# A nanobody against a Rieske (2Fe-2S) protein

The target was a Rieske (2Fe-2S) protein from the Terrabacteria group.

Target sequence: MAEFITVAATSDVEEGAAKAFEVKGAEVAVARSGSALYAFSDICTHRHCNLSMGGEIDGTTIRCECHGSMFSMETGEVIEGPATEAIKTYGVREQDGQIQVEA

Starting nanobody, numbered sequentially like the target: QVQLQESGGGLVQPGGSLRLSCAASGSISGILVMGWYRQTPGNQRELVATIMDSGRTNYADSLKGRFTISRENAENTVYLQMNSLKPEDTAIYYCKYLVELGPDDDYTYWGQGTQVTVSS

Computed backbone of the complex, before any changes:
């Protein structure tokens, strides 16, 4: 059964930044852009670089630092290769001063 | 079955240093990423640092250059040198290895954890 799991305080993920957490065995990145939060697999599907580690956030997209693959943070779909497989996305919310991921 | 075990944790005063290491209990190949996470009570594990098989390293911004990750390729051992330790660094530290077991078959091994306590 999916549930919302607290990963951080609201202030811990700043605009234009991402942090990653282990959530029920998955490595999940949480990013803030345009005051919205996004949660998605931290593992780039090309060569397994951590997207939260140096990834470039622009609007609703994140670009992997290693080889430049770009993904939608909204849908997980590949926008630009070399990656060919989407990343998984997760529900995320802010409640009572906490960031919570649905996993 | 492979198990990872951290060592080098302990009690240290603010400003002190510790060096963590992580070793596998069995044969392991296909390592793509080695990393360190840390966990405080009641919270999820947070990513601290990674090192790729290429040698590329990355760190969480909150560390501000105080930690250094490194690896020994011949023994598949990963290290975390922690300098200028602060009370907020108090946590259980876990190593993690992401390995490629086969085509489209990746697996994550987690260590057992080592406690780091920074207090006066």
């Amino acid at each position: 059964m999916a549930e919302f799991i607290t990963v951080a305080a609201t202030s811990d993920v700043e605009e234009g930044a991402a942090k990653a957490f282990e959530v029920k065995g998955a490595e999940v990145a949480v990013a803030r852009s345009g005051s919205a939060l996004y949660a998605f697999s931290d593992i780039c599907t090309h060569r397994h670089c951590n997207l939260s580690m140096g990834g470039e956030i622009d609007g609703t997209t994140i670009r992997c630092e290693c080889h430049g693959s770009m993904f939608s943070m909204e849908t997980g779909e590949v926008i630009e290769g070399p990656a060919t497989e989407a990343i998984k996305t997760y529900g995320v919310r802010e409640q009572d001063g906490q960031i919570q991921v649905e996993a | 079955q492979v198990q990872l075990q951290e060592s080098g944790g302990g009690l240290v005063q603010p400003g002190g240093s510790l060096r963590l290491s992580c070793a596998a209990s069995g044969s392991i190949s296909g390592i793509l990423v080695m990393g360190w996470y840390r966990q405080t009570p009641g919270n999820q594990r947070e990513l601290v640092a990674t090192i790729m098989d290429s040698g590329r390293t990355n760190y969480a911004d909150s560390l501000k250059g105080r930690f250094t990750i490194s690896r020994e390729n011949a023994e598949n051992t990963v290290y975390l040198q922690m300098n200028s330790l602060k009370p907020e660094d108090t946590a259980i530290y876990y190593c993690k290895y992401l390995v490629e077991l086969g085509p489209d078959d990746d697996y994550t091994y987690w260590g057992q954890g080592t406690q780091v306590t920074v207090s006066s």

Every structure and every change in binding we discuss came from prediction, and none was measured.

## The edge of CDR3 and position 33 in CDR1

Let us begin with T108N, in the binder's CDR3, where threonine only grazed the target's E27. When introduced into this binder, the swap was predicted to impair binding. Asparagine brushed target G25 and E27, while binder R45 stopped packing against target E22. It probably gained too little at this margin to offset that loss. The starting sequence stayed our template, the best design so far, on which each new swap was made.

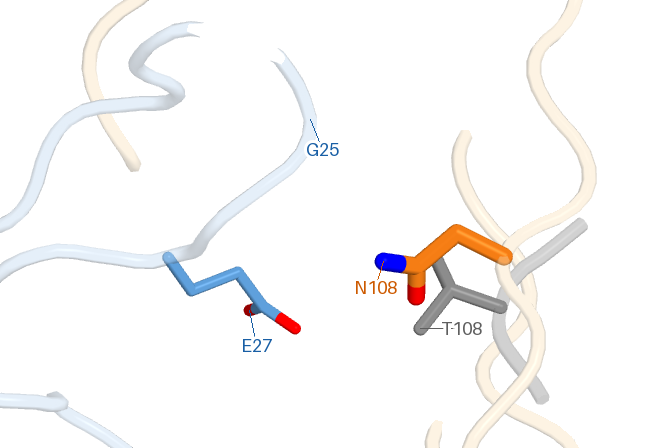
T108N near target G25 and E27, with the old side chain in gray, the new one in orange and target residues in blue. Dashes in these pictures mark polar contacts in a single prediction; the text follows the consensus of the predictions, so the two can differ.

Next we looked at V33R in CDR1, where valine rested against target H48. The predicted call was reduced binding. Arginine formed a salt bridge with target E27 and hydrogen bonds to target N50 and the H48 backbone. But binder Y37 lost its packing against target F21, E22 and E27, so accommodating the long side chain may have cost more than the new bonds returned.

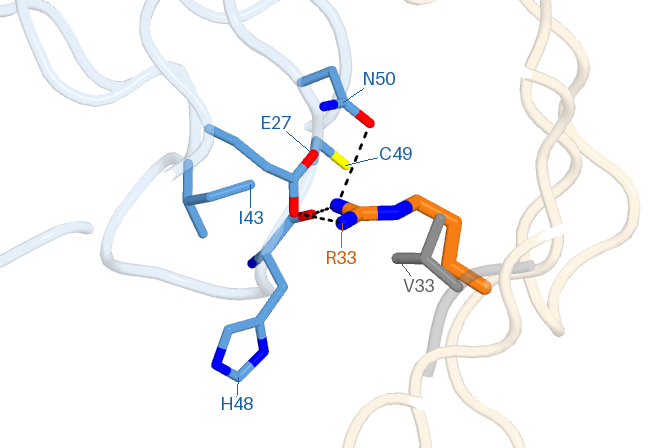
V33R with target E27, H48, C49 and N50.

## CDR2 and the patch around target M53 and E65

In CDR2, N58H replaced an asparagine that lay against target M53. Modelled in complex with the target, this variant seemed no different as a binder. Histidine kept the M53 contact and added a hydrogen bond to target E65. Such a bond may do little more than replace one to water, and we kept the template.

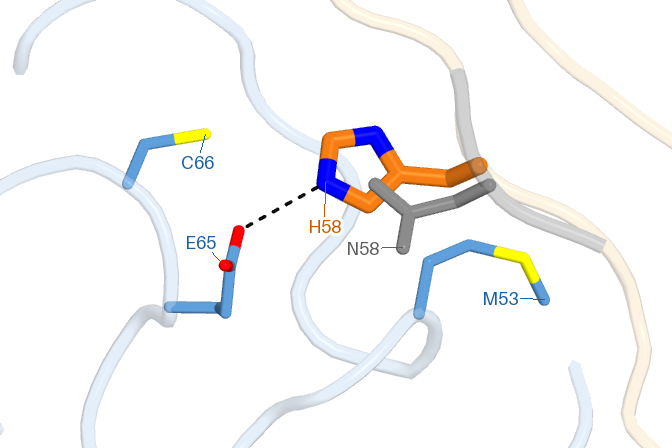
N58H with target M53, E65 and C66.

T50S removed one methyl group from a binder threonine that made only slight contact with target N50 and M53. In this binder, the swap was predicted to impair binding severely. Serine did form a hydrogen bond to target N50, so the contacts did not explain the drop. Perhaps threonine's branched shape helped to hold the surrounding surface in place.

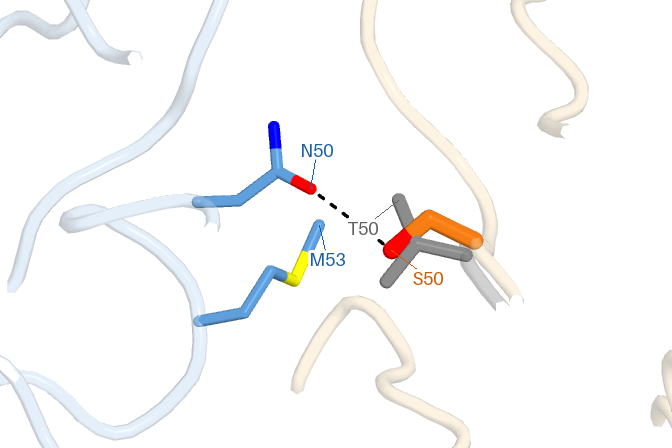
T50S beside target N50 and M53.

We then looked at T50D together with N58T, replacing the threonine near target N50 and M53 and the asparagine against M53. The prediction was for greatly reduced binding. No reliable arrangement of the complex emerged, so we had no new contacts to read. A charge at a sheltered position 50 could be costly, but we could not divide the blame between the swaps.

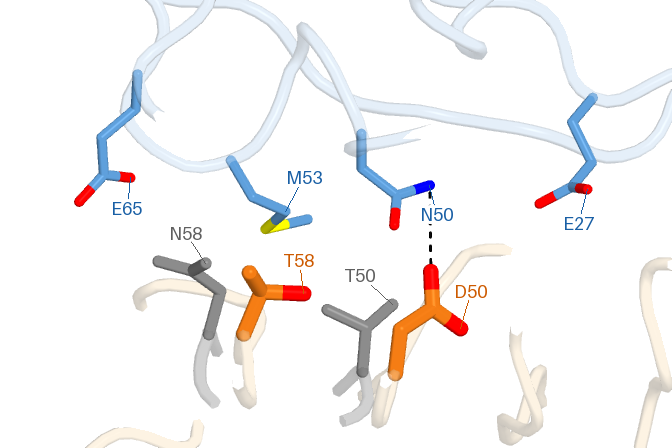
T50D and N58T with target E27, N50, M53 and E65.

R56A cut back a CDR2 arginine that lay against target E65 and C66 and formed a salt bridge with E65. The modelled variant appeared to be a weaker binder. Alanine made no consistent contact with the target. This patch seemed to need arginine's reach, its charge or both, and R56 stayed.

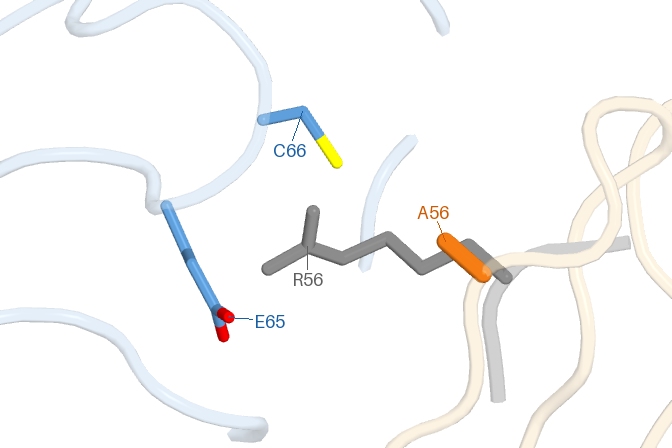
R56A with target E65 and C66.

## The surface around target H48 and N50

In CDR3, L98G removed a leucine side chain that sat against target H48. Introduced into this binder, it improved predicted binding, and the design became the template. Glycine had no lasting target contact, but binder L32 now packed against target R47, T50 against target M53, and M52 against target C66. Meanwhile, binder Y37 lost its packing on target E22, and binder D106 its hydrogen bond to H48. The extra room or flexibility may have let the neighbouring loops settle differently.

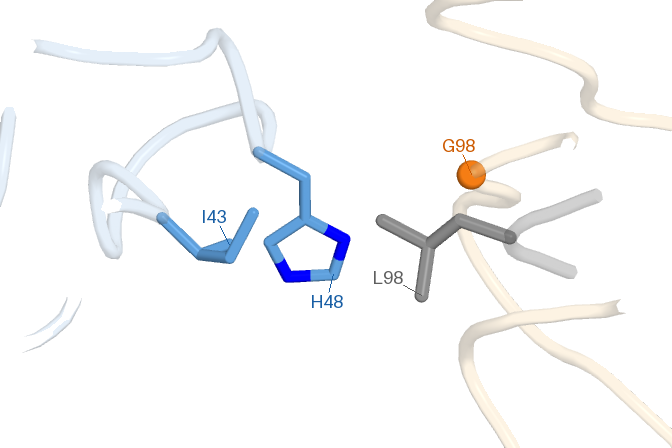
L98G with target I43 and H48.

With G98 in place, we looked at V33K, where valine now only skimmed target H48 and N50. The predicted call was sharply reduced binding. Lysine hydrogen-bonded to target N50 and the H48 backbone, but binder Y37, T50 and M52 lost their packing against target E27, M53 and C66, respectively. Two of those contacts had arrived with G98, so lysine may have disturbed the fit on which this template relied.

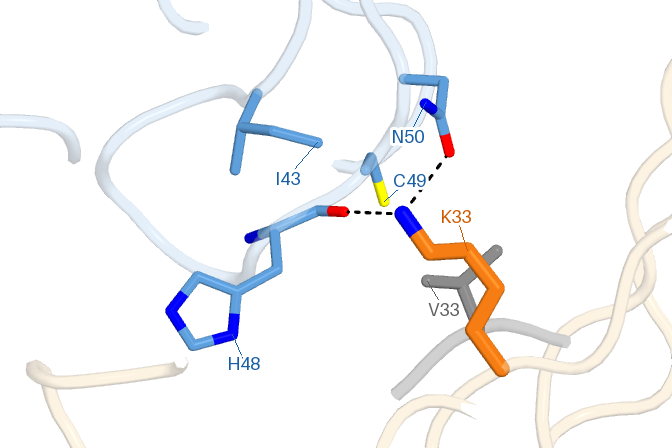
V33K among target I43, H48, C49 and N50.

Next door in CDR1, L32N replaced a leucine that leaned on target R47 and H48. In the modelled complex, the variant seemed to bind about as well as the template. Asparagine held no regular contact with the target, which suggested that leucine's packing had contributed little. We nevertheless carried L32 forward.

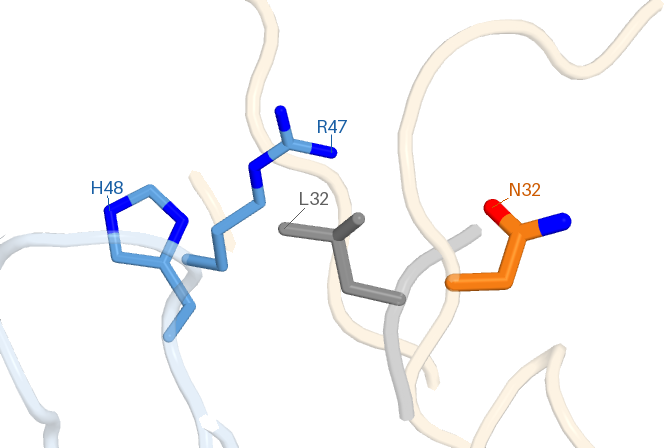
L32N with target R47 and H48.

V33L enlarged the binder valine near target H48 and N50 while keeping it nonpolar. On this template, it was predicted to impair binding. Leucine only brushed target C49 and N50, although binder R45 gained a salt bridge with target E22 and binder K96 a hydrogen bond to N50. Those gains left the result unexplained, though the extra bulk may have fitted poorly.

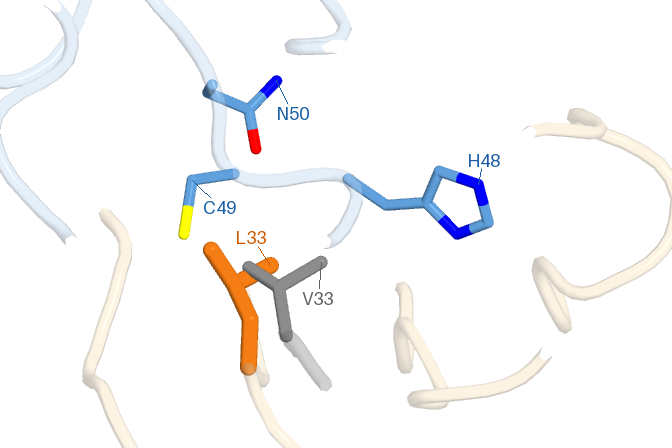
V33L with target H48, C49 and N50.

## CDR2 and its partners in CDR1 and CDR3

We returned to the binder's position 50 with T50Q, replacing a threonine that now packed against target M53. Predicted binding fell steeply. The complex could not be modelled with confidence, so any reason was tentative. With the smaller serine also faring badly, this position seemed to demand a particular size and shape.

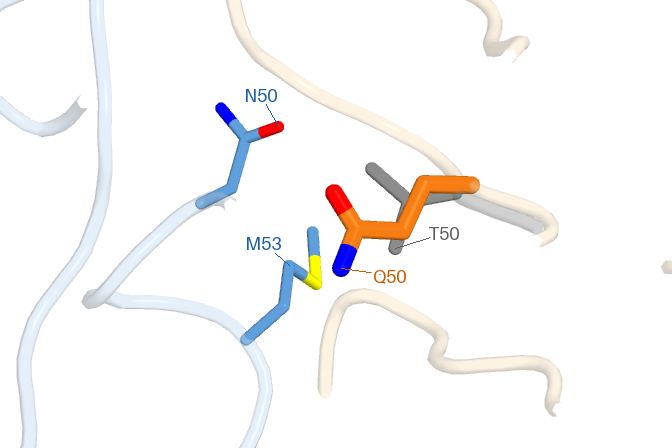
T50Q beside target N50 and M53.

The next design paired N58G with D106E. In this template, binder N58 lay against target M53 and hydrogen-bonded to target E65, while binder D106 had no stable target contact. The modelled double variant appeared to be a stronger binder, and it became the template. Glycine hardly reached M53, but glutamate packed against target H48 and hydrogen-bonded to it. The three packing contacts that had come with G98 disappeared. Glutamate's extra methylene may have supplied useful reach, though neither swap was tested alone.

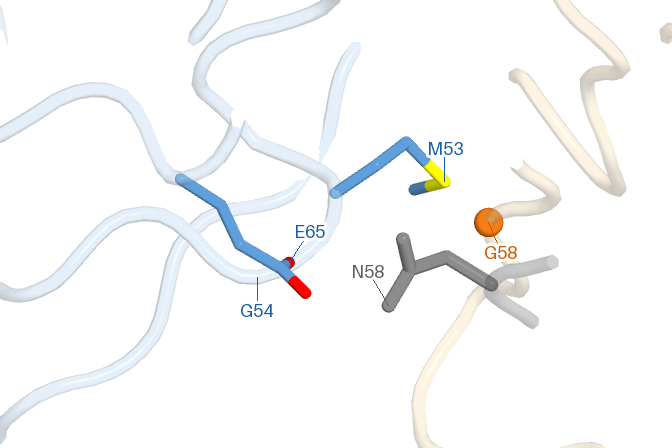
N58G with target M53, G54 and E65.

G58K put a long, positive side chain where the binder's glycine had only grazed target M53. Introduced here, it impaired predicted binding. Lysine packed against M53 and formed a salt bridge with target E65, and binder L32, M52 and Y107 gained packing too. However, binder R56 lost its hold on target C66, and binder E106 lost both its packing and its hydrogen bond with target H48. The contacts given up were apparently worth more, and we kept G58.

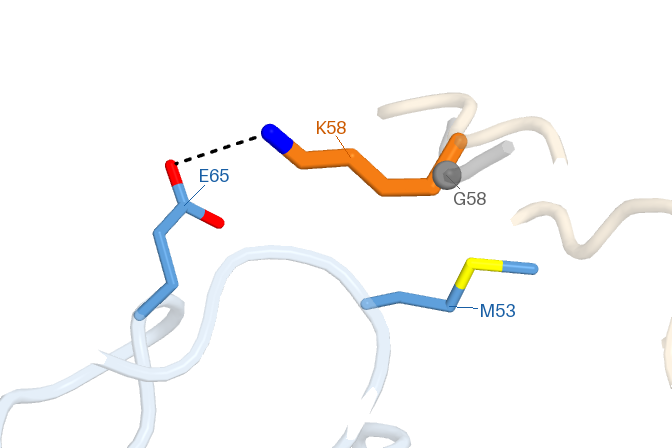
G58K with target M53 and E65.

We looked next at L32S with T50H, where the binder's leucine rested on target H48 and its threonine on target N50. The call was a large predicted loss of binding. Serine scarcely met target R47 and H48, while histidine hydrogen-bonded to N50 and packed against it and target M53. Binder M52 also regained target C66. The earlier swaps at these positions made histidine the likelier culprit, although this pair could not establish that.

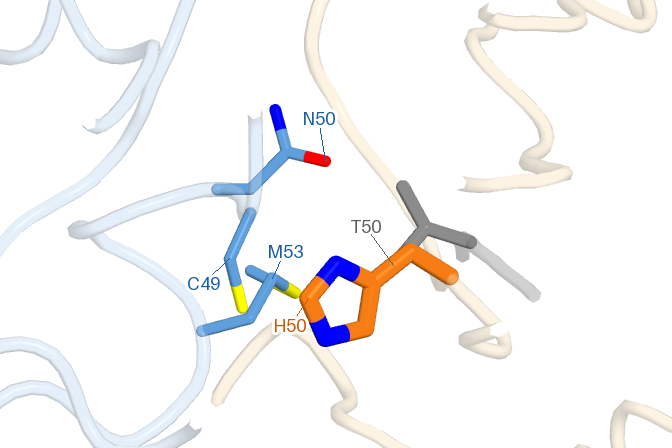
T50H with target C49, N50 and M53.

R56H and K96G changed two positive binder residues at once. R56 had a salt bridge with target E65 and lay against target C66, while K96, in CDR3, packed against target E27 and formed a salt bridge with it. In the model, this variant seemed a far weaker binder. It had no dependable binding arrangement. Removing charge partners from two acidic patches was a plausible cause, but the share of each swap remained unknown.

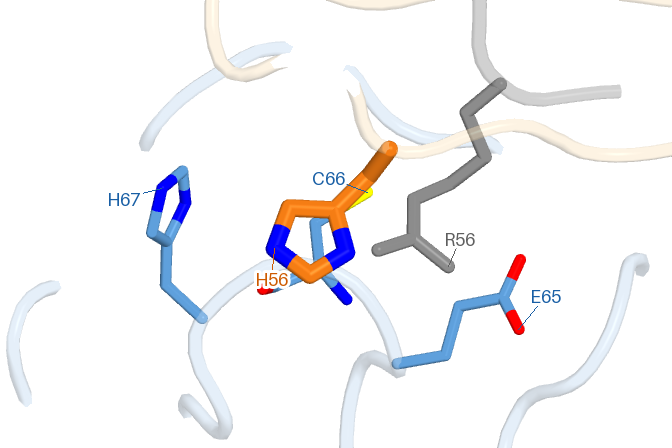
R56H with target E65, C66 and H67.

## CDR3 and CDR1 at target H48

G98L restored the original leucine where the binder's glycine had no persistent target contact. Introduced into a template that now carried G58 and E106, it was predicted to improve binding, and we kept it. Leucine again packed against target H48. Why had removing it helped before? The contacts gained with glycine had since gone, so its advantage may have gone too, leaving direct packing the better option.

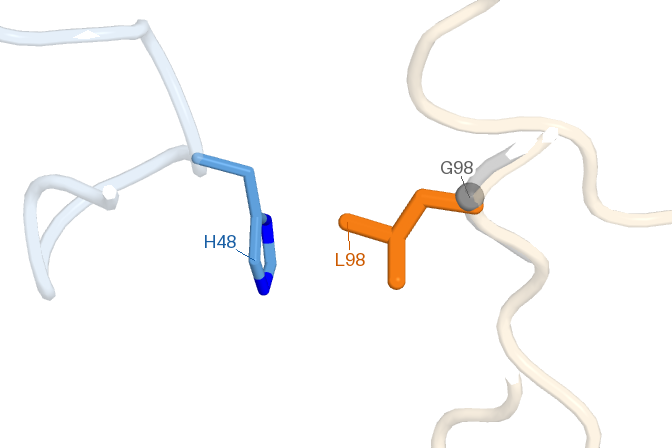
G98L beside target H48.

On that template we looked again at V33K, with valine still making only light contact with target H48 and N50. This time the predicted call was enhanced binding, and the swap was kept. Lysine made the same hydrogen bonds as before, to target N50 and the H48 backbone, and binder K96 gained a salt bridge with target E22. Binder L32 lost its packing against H48, as did binder Y37 and K96 against target E27. The difference presumably lay in the background, now G58, L98 and E106, which no longer relied on the CDR2 contacts that lysine had earlier disrupted.

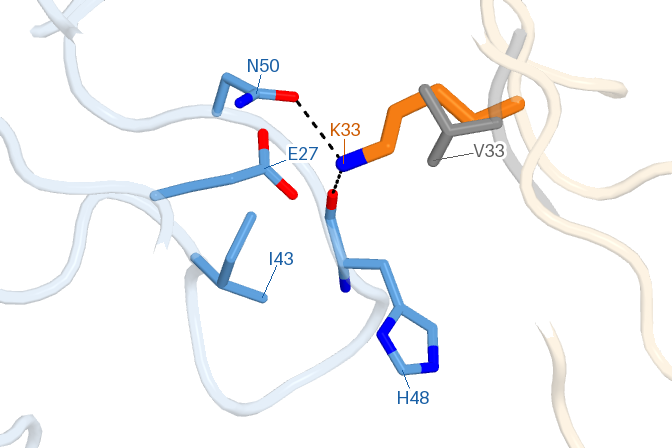
V33K with target E27, I43, H48 and N50.

## What this target wants

That design was the best overall. It differed from the start by V33K, N58G and D106E, and it was predicted to bind far better, with a confidently modelled interface.

Final sequence: QVQLQESGGGLVQPGGSLRLSCAASGSISGILKMGWYRQTPGNQRELVATIMDSGRTGYADSLKGRFTISRENAENTVYLQMNSLKPEDTAIYYCKYLVELGPDDEYTYWGQGTQVTVSS

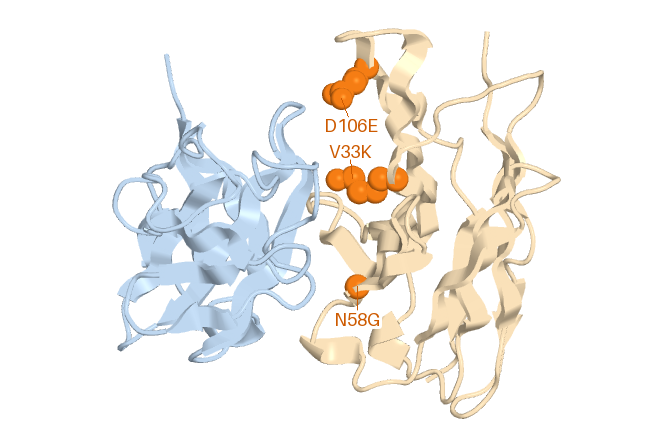
The whole final complex, with the target in pale blue, the binder in pale orange and side chains that differ from the start as orange spheres.

The predictions favored a binder resting on its framework. Binder R45 and L47 made backbone hydrogen bonds with target E22 and A20, and L47 also packed against target N50 and M53. Binder E46 formed a salt bridge with target K19, Y37 hydrogen-bonded to target E27, Q44 lay against target I5 and V7, and W110 against E22. These positions were never varied, so their importance was inferred from contacts alone.

Around target H48, the predictions favored leucine at binder position 98 for packing, glutamate at 106 for a hydrogen bond, and lysine at 33 to reach the H48 backbone and target N50. In CDR2, they favored threonine at 50, arginine at 56 near target E65 and C66, and glycine at 58, at least alongside E106, with M52 resting on target C49. Binder K96 supplied positive charge to target E22 and E27, while position 32 tolerated asparagine.

The predictions argued against replacing binder T50, shortening R56, or adding a polar bond at the expense of established contacts. They also favored retesting a swap once its surroundings had changed, since both lysine at 33 and leucine at 98 helped in one template and lost out in another.